# Nanobody designs against the nodulation protein NolA

The target is NolA, a nodulation protein from Actinomycetes. The stretch used here may be only one domain of the full protein. The binder is a nanobody, a single antibody domain that meets its target mainly through three loops, CDR1, CDR2 and CDR3. Everything below, structures and outcomes alike, is a structure prediction model's opinion of the interface; nothing was measured at the bench.

Target sequence: MEQPEEPRWSIGELASATGVTVRALHHYDSIGLLHASGRTAAGHRRYTEPDLRRLYSIRTLRSLGVPLAEIAPVLDQAD

Starting nanobody: QVQLQESGGGLVQAGGSLRLSCAASGNLSGAVGEGWYRQAPGKEREFVAGILIGGFPVYADSVKGRFTISRDNAKNTVYLQMNSLKPEDTAVYYCAVLMDDPGRPFEQYMYWGQGTQVTVSS

Predicted complex (target, then binder):
């Protein structure tokens, strides 16, 4: 009997679940705001549940009007 | 369905301090964060400080080191402690609550208070 696997999302699934575009997720990766915690054997990004929680925090701070450049320092300090 | 009541505004000399309060009531079950904003005459409203569910404070650069946001969960009240006030801080200060839309996961919306005037004299 197989155990349930820990949820891991493709970049497209994460974008769909959160309303954040794939382009924005790539940008967040490039500026160090949100990295995929995993990759497939083919090199495709995979996101974990902690990555999803961080993305929700990013979205919430953006909705509050926080400039994108200021978000990473806030989140990293709270960790 | 959410009501916000601000208090603590007033007139203060430059270098002085004020503490703003925002008491929230109503159905807060979808709240994800709270914030303070300000609008000076002839300018657009700007973000001042926010606090996420879980207690992550965030500040605009112009107020870092001078303003502190905090929350009293027992009273459903958010505070903005404003120290070392400058004439440039003169504005109407608004409290807001950011809500997730439970039926639309891509949408968030704000409930706003009516504002409290802060005036800093030189």
């Amino acid at each position: 009997m197989e155990q349930p696997e820990e949820p891991r999302w493709s970049i497209g699934e994460l974008a769909s679940a959160t309303g954040v575009t794939v382009r924005a997720l790539h940008h967040y990766d490039s500026i160090g705001l949100l990295h995929a915690s995993g990759r497939t054997a083919a090199g495709h990004r995979r996101y974990t549940e902690p990555d999803l929680r961080r993305l929700y925090s990013i979205r919430t701070l953006r909705s509050l009007g926080v400039p994108l450049a200021e978000i990473a320092p806030v989140l990293d300090q709270a960790d | 369905q959410v009501q916000l009541q601000e208090s603590g505004g007033g007139l203060v000399q430059a270098g002085g301090s004020l503490r703003l309060s925002c008491a929230a009531s109503g159905n807060l079950s979808g709240a994800v964060g709270e914030g303070w904003y300000r609008q000076a005459p002839g300018k657009e409203r700007e973000f001042v400080a926010g606090i996420l569910i879980g207690g992550f404070p965030v500040y605009a650069d112009s107020v870092k080191g001078r303003f502190t946001i905090s929350r009293d969960n027992a009273k459903n009240t958010v505070y903005l402690q404003m120290n070392s006030l400058k004439p440039e801080d003169t504005a109407v200060y608004y409290c807001a609550v950011l809500m997730d839309d439970p039926g639309r996961p891509f949408e968030q919306y704000m409930y706003w208070g009516q504002g409290t005037q802060v005036t800093v004299s030189s």

Residues are numbered sequentially along each chain, so the nanobody numbers do not follow an antibody numbering scheme.

The site lies mostly on helices. One patch is formed by Ser16, Ala17 and Thr18, with Gly19 in the loop beside them. The central stretch holds Ser57, Arg59, Thr60, Leu61, Ser63 and Leu64. Further along come Val66, Glu70, Val74, Leu75 and Ala78. The surface is therefore mixed: greasy side chains sit among small polar ones, with a positive charge at Arg59 and a negative one at Glu70. In the starting model, the binder's CDR3 covered the first patch and much of the center, CDR2 reached towards Ala78, and the framework residues Tyr37 and Phe47 rested on Leu64. This starting nanobody was the first baseline.

1. The first design carried G54N in CDR2. The binder's Gly54 had no lasting contact with the target. By the model, the replacement made binding neither more nor less likely, and the baseline stayed as it was. Asn54 only grazed target Ala78, while the binder's Phe106 lost its contact with target Gly19. A polar amide probably gains little from a small, greasy alanine.

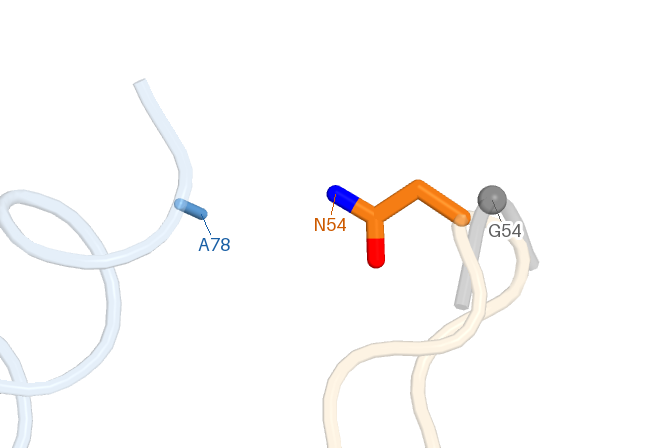
Close-up of G54N with target residue Ala78; the old side chain is gray, the new one orange and the target blue. Here and below, any dashes link polar atoms that lie close in one sampled model; only those that persist from model to model count as bonds in the text.

2. Two CDR2 replacements came together next, L52S and F56M. Leu52 had rested on target Thr60 and Leu61, and Phe56 on target Ala78. The predicted effect was neutral, so neither was carried forward. Ser52 kept only a light touch on Thr60, whereas Met56 still covered Ala78. Methionine is also greasy, which may be why it could stand in for phenylalanine, but the pair was not separated, and one change could have masked the other.

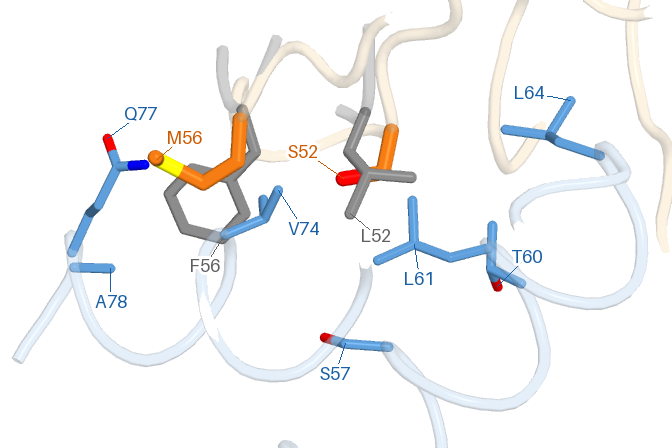
Close-up of F56M and L52S, with target residues Ser57, Thr60, Leu61, Leu64, Val74, Gln77 and Ala78.

3. In CDR3, the replacement was F106V. Phe106 had spread its ring over target Ala17, Thr18 and Gly19. The change was expected to hurt binding, and the baseline was kept. The model could not place Val106 reliably, so its new contacts are unknown. Valine is much smaller than phenylalanine, and the likely cost is lost greasy surface over this patch.

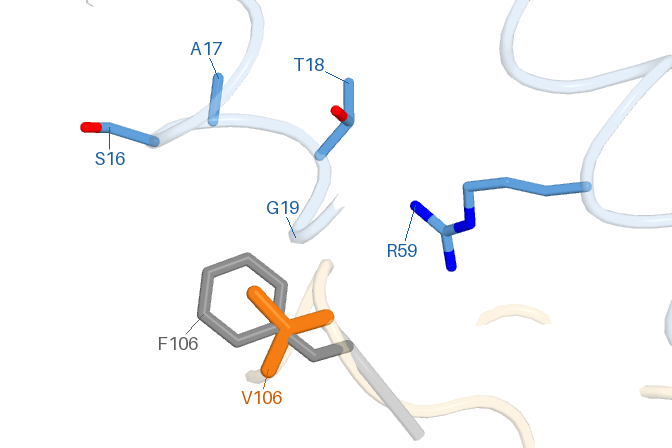
Close-up of F106V, with target residues Ser16, Ala17, Thr18, Gly19 and Arg59.

4. This design joined V32N in CDR1 to L52F in CDR2. Val32 had sat against target Thr60, next to Leu52, which touched both Thr60 and Leu61. By the model, the double replacement was less likely to bind than the baseline, which therefore stood. Neither new side chain had a dependable position. Asparagine brings polarity and phenylalanine brings bulk, and either could have disturbed the packing; the result does not say which did.

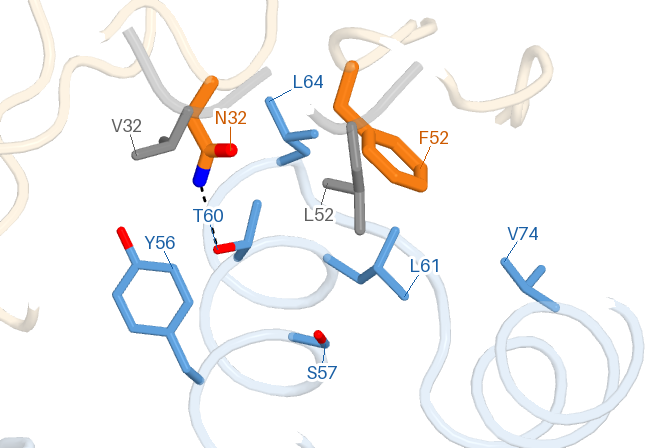
Close-up of L52F and V32N, with target residues Tyr56, Ser57, Thr60, Leu61, Leu64 and Val74.

5. L98N was a single replacement in CDR3. Leu98 had lain against target Thr60, Ser63 and Leu64, in the middle of the site. The predicted effect was strongly negative, and Leu98 was retained. No trustworthy placement emerged for Asn98. Because asparagine is close to leucine in size, the loss of greasy character is the more probable cause.

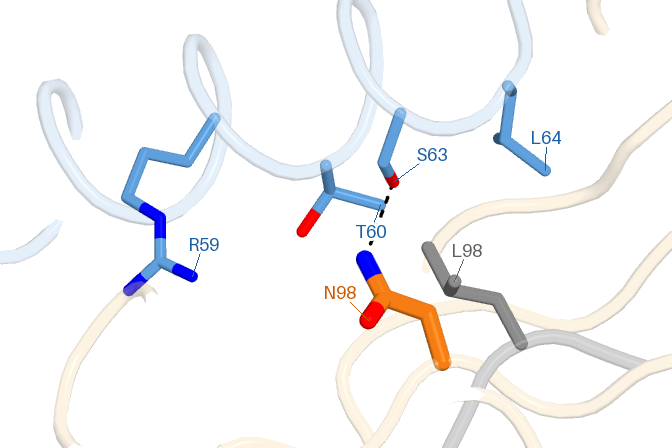
Close-up of L98N, with target residues Arg59, Thr60, Ser63 and Leu64.

6. The same position changed again, this time as L98G together with D100E. Leu98 made the contacts just described, and Asp100 formed a salt bridge with target Arg59. The pair was expected to hurt, though less drastically than the previous design, and the baseline did not move. Neither new residue was confidently placed. Glycine has no side chain to cover the center of the site, which may account for the loss, but the longer acid at 100 cannot be ruled out as a contributor.

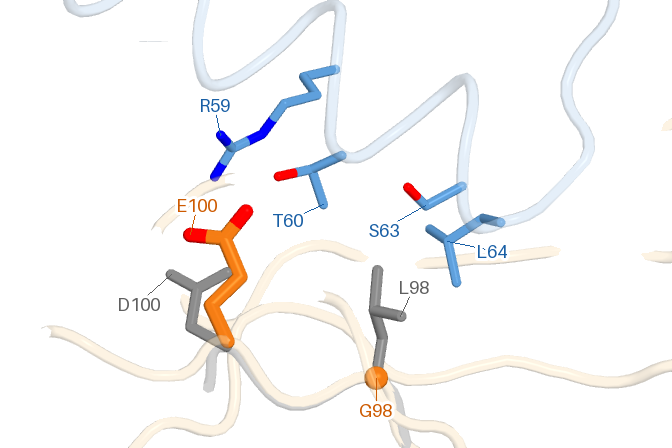
Close-up of L98G and D100E, with the variant laid onto the earlier design's pose and target residues Arg59, Thr60, Ser63 and Leu64.

7. D100N tested the acid in CDR3 on its own. Asp100 was the partner of target Arg59 in the salt bridge. The model saw no real difference in binding, and Asp100 remained in the baseline. Asn100, which carries no charge, had no lasting contact with the target. The salt bridge may have been worth little overall, since charged groups must give up water in order to pair.

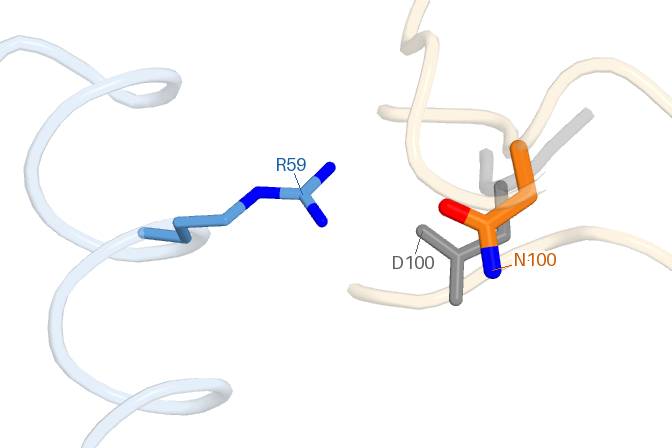
Close-up of D100N with target residue Arg59.

8. F106D returned to the CDR3 position above the first patch. Phe106 still covered target Ala17, Thr18 and Gly19. This replacement was less likely to bind, by the model, and was not kept. The position of Asp106 could not be read with confidence. A small charged group is a poor substitute for an aromatic ring over a partly greasy surface, which fits the result.

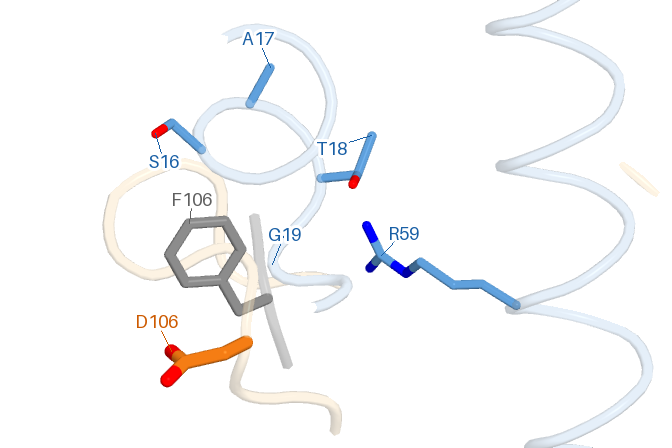
Close-up of F106D, with target residues Ser16, Ala17, Thr18, Gly19 and Arg59.

9. The next replacement was F56I in CDR2, where Phe56 rested on target Ala78. It was expected to help binding, and Ile56 entered the baseline. The new side chain sat against the same alanine, so the contacts alone do not explain the gain. A more compact greasy group may simply suit so small a neighbor.

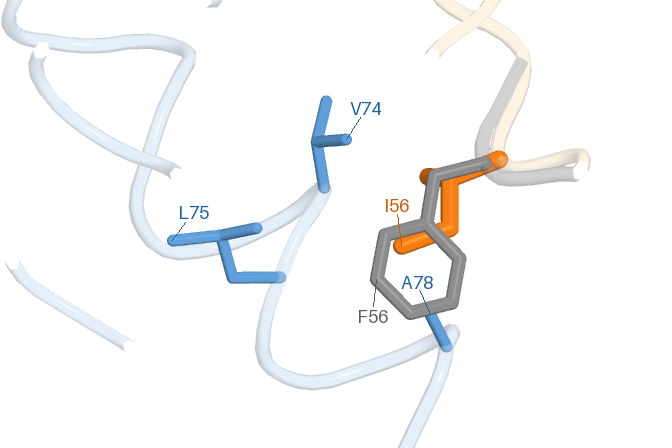
Close-up of F56I, with target residues Val74, Leu75 and Ala78.

10. One position along, P57T was made on the updated baseline. Pro57 had done no more than brush target Val74. The predicted effect was positive, and Thr57 joined Ile56 in the baseline. Its touch on Val74 was just as light, so the contacts offer no explanation. The benefit might lie within the loop, because proline restricts the backbone and threonine does so far less.

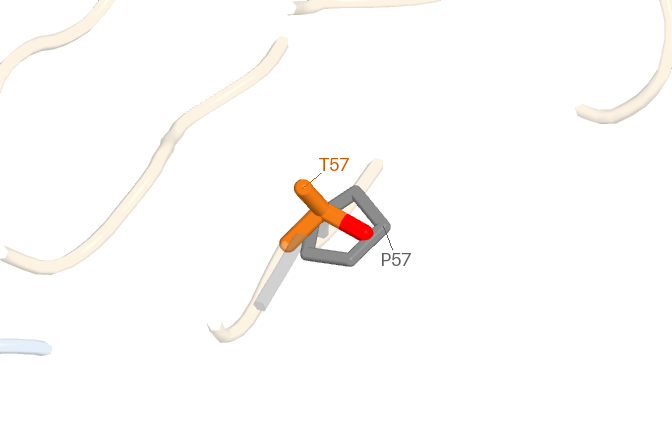
Close-up of P57T; no target residue is close enough to be drawn.

11. Q108H replaced a polar CDR3 residue. In the current baseline, Gln108 made a hydrogen bond to target Ser63. Predicted binding was essentially unchanged, and the glutamine stayed. His108 hydrogen-bonded to both Arg59 and Ser63 of the target and also rested on Arg59, Thr60 and Ser63. This longer list of contacts brought no predicted gain, perhaps because one polar group had merely taken over from another.

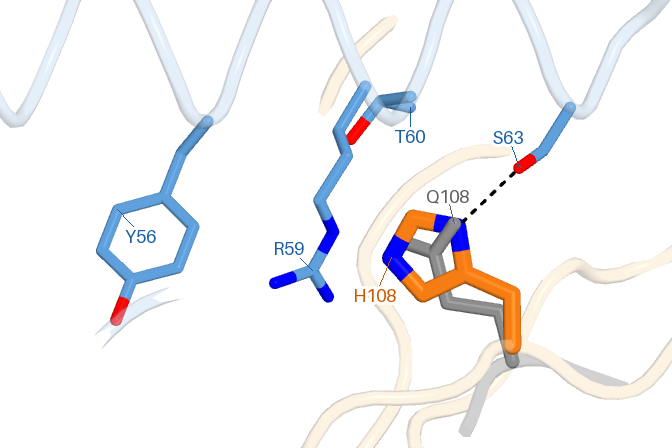
Close-up of Q108H, with target residues Tyr56, Arg59, Thr60 and Ser63.

12. This design combined G54N in CDR2 with F106G in CDR3. Gly54 had no lasting contact, while Phe106 rested on target Thr18 and Gly19. By the model, the pair was more likely to bind, and both replacements were carried forward. Asn54 now hydrogen-bonded to target Ser57, and the backbone of Gly106 bonded to the backbone of target Thr18. Without a side chain, residue 106 may let the two backbones come close. G54N alone had been neutral on the first baseline, but F106G was never tried alone, so the gain belongs to the pair.

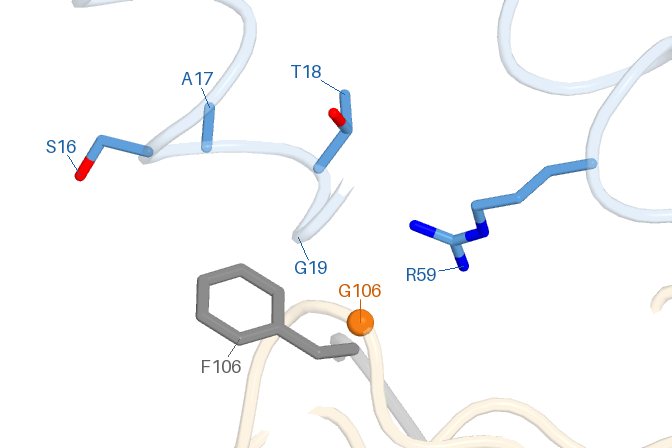
Close-up of F106G, with target residues Ser16, Ala17, Thr18, Gly19 and Arg59.

13. P105Q and G106S changed two neighbors in CDR3. Pro105 had lightly touched target Ser16, Ala17, Thr18 and Gly19, and Gly106 held the backbone bond to Thr18. The outcome was level with the baseline, which was left alone. Gln105 had no lasting contact, and Ser106 merely skimmed target Arg59 in place of the backbone bond. Losing these contacts without a predicted penalty suggests that they contributed modestly, though the two changes could also have offset each other.

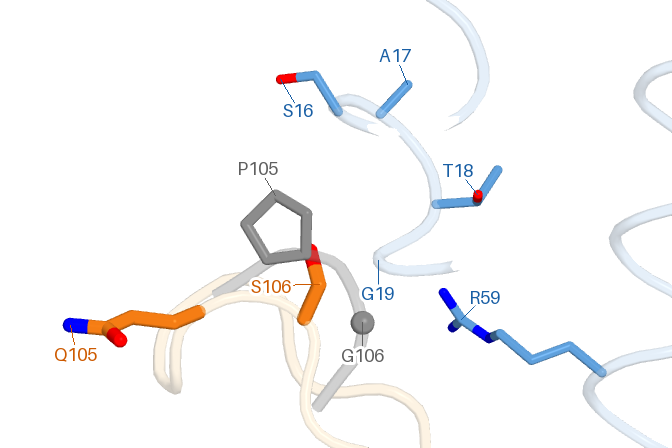
Close-up of G106S and P105Q, with target residues Ser16, Ala17, Thr18, Gly19 and Arg59.

14. I56L in CDR2 was paired with M110N in CDR3. Ile56 had sat on target Ala78 and Met110 on target Leu64. The predicted effect was strongly negative, and both original residues were kept. Leu56 touched Val74 as well as Ala78, but Asn110 had no lasting contact with the target. The polar asparagine giving up a greasy contact is the likelier cause, although neither change was tested separately.

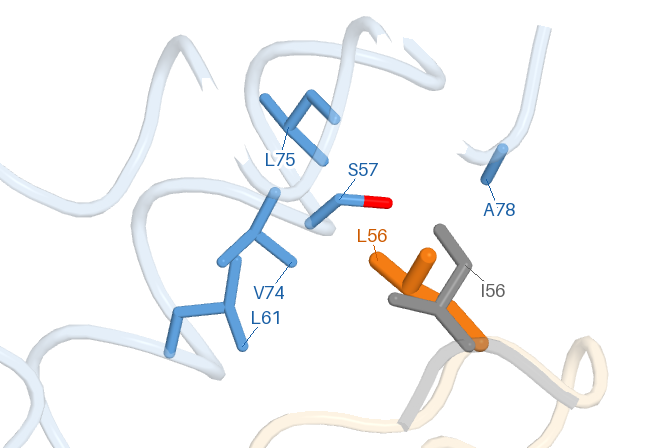
Close-up of I56L, with target residues Ser57, Leu61, Val74, Leu75 and Ala78.

15. D100W put a large aromatic residue where Asp100 had formed its salt bridge with target Arg59. It was expected neither to help nor to hurt, and Asp100 stayed. Trp100 rested on Tyr56 and Arg59 of the target. Elsewhere, the binder's Leu98 lost its contact with target Leu64, and Gly106 lost its backbone bond to Thr18. The new aromatic surface may have been cancelled out by these losses.

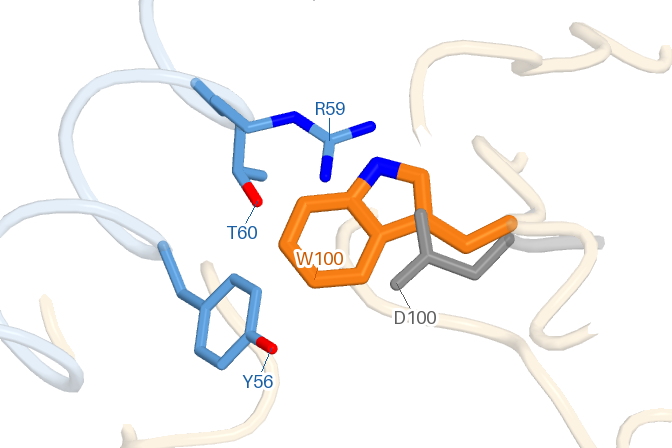
Close-up of D100W, with target residues Tyr56, Arg59 and Thr60.

16. G35H was a replacement in CDR1, where Gly35 only just met target Leu64. The design was much less likely to bind, by the model, and the glycine was retained. His35 had no reliable position. Putting a sizeable ring where there had been no side chain probably causes crowding.

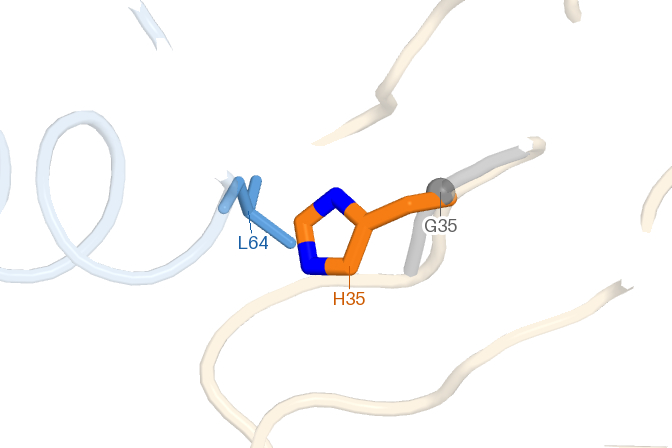
Close-up of G35H, with the variant laid onto the earlier design's pose and target residue Leu64.

17. P105V revisited the CDR3 residue that lightly touched target Ser16, Ala17, Thr18 and Gly19. Binding was predicted to be about as likely as before, and Pro105 remained. Val105 sat more firmly against Thr18, but the neighboring backbone bond from Gly106 to Thr18 disappeared. One modest contact seems to have been exchanged for another.

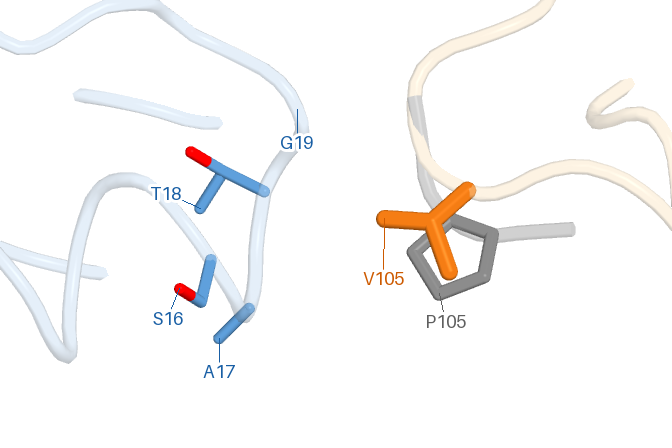
Close-up of P105V, with target residues Ser16, Ala17, Thr18 and Gly19.

18. M99L exchanged one greasy CDR3 residue for another. Met99 had no lasting contact with the target. The replacement was expected to help, and Leu99 entered the baseline. It did not touch the target steadily either, and the binder's Leu98 even lost its contact with target Leu64. The contacts therefore do not explain the gain; a better fit inside the nanobody is possible but not shown.

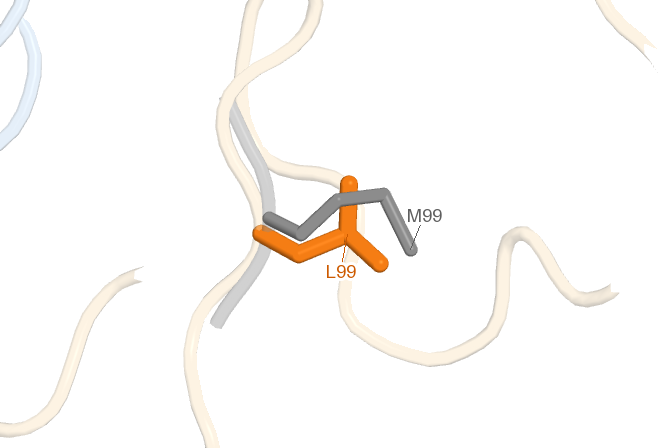
Close-up of M99L; no target residue is close enough to be drawn.

19. D100W and Q108H were then combined on the newest baseline. Asp100 had its salt bridge with target Arg59, while Gln108 rested on Arg59 and hydrogen-bonded to Ser63. The predicted effect was negative, and neither replacement was kept. Trp100 lay against target Tyr56 and Arg59, His108 hydrogen-bonded to Arg59 and Ser63, and the binder's Leu98 regained Leu64. Each change had been neutral by itself on an earlier baseline, so two rings crowding around Arg59 may be the problem.

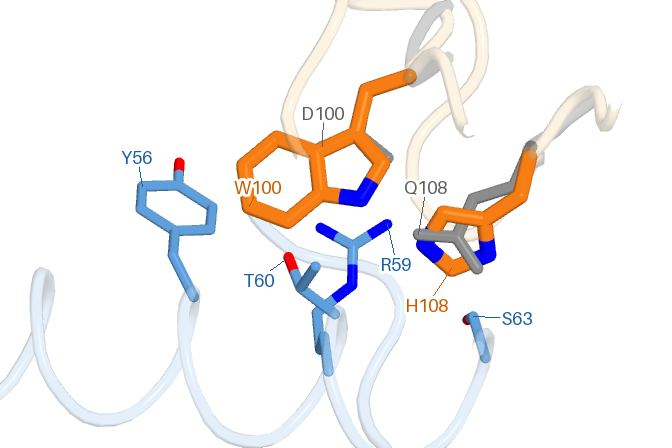
Close-up of Q108H and D100W, with target residues Tyr56, Arg59, Thr60 and Ser63.

The best design overall was the one that added M99L. It differs from the starting nanobody by G54N, F56I, P57T, M99L and F106G. By the model, it is far more likely to bind than the start, although its predicted interface is only moderately confident.

Best design: QVQLQESGGGLVQAGGSLRLSCAASGNLSGAVGEGWYRQAPGKEREFVAGILINGITVYADSVKGRFTISRDNAKNTVYLQMNSLKPEDTAVYYCAVLLDDPGRPGEQYMYWGQGTQVTVSS

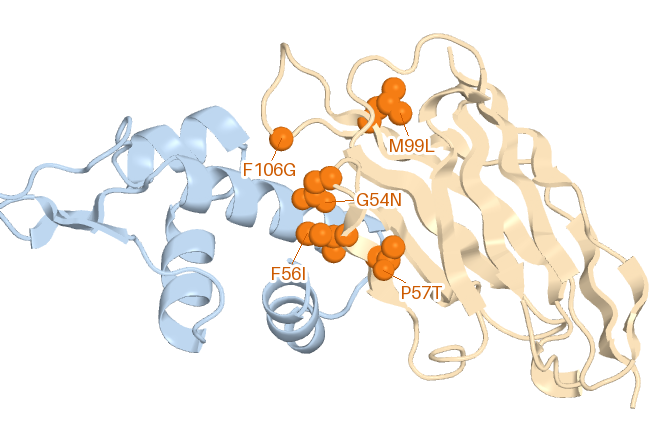
The whole final complex, with the target in pale blue, the binder in pale orange and the side chains that differ from the start shown as orange spheres.

What this target wants from a binder, as far as the predictions go, is a greasy center with little crowding around it. Leu98 of the binder is the clearest case: it rests on target Thr60 and Ser63, asparagine there was strongly unfavorable, and glycine was unfavorable alongside D100E. Met110, on target Leu64, probably also needs to stay greasy, though its only test was shared with I56L. Position 35 favors glycine, and a bulky side chain there is best avoided.

Over target Ala78, position 56 favors a compact greasy residue. Isoleucine was preferred to phenylalanine in a direct comparison, while methionine and leucine were tried only alongside other changes. At position 106, valine and aspartate were poor replacements for phenylalanine. Glycine was favored together with Asn54, whose hydrogen bond to target Ser57 suits that polar spot. Serine later did no evident harm in place of the glycine, so the backbone bond to Thr18 does not look essential.

Around target Arg59 the predictions are more tolerant. Position 100 accepted aspartate, asparagine or tryptophan, and position 108 accepted glutamine or histidine, but tryptophan and histidine together were unfavorable. Val32 and Leu52 are best left greasy and moderate in size until their changes are tested singly. Thr57 and Leu99 were favored without any clear gain in contact, a reminder that residues beyond the direct interface can matter. One open question is the binder's Asp61, which sits near target Glu70. Like charges repel, so a neutral or positive residue there would be a reasonable test, but none was tried.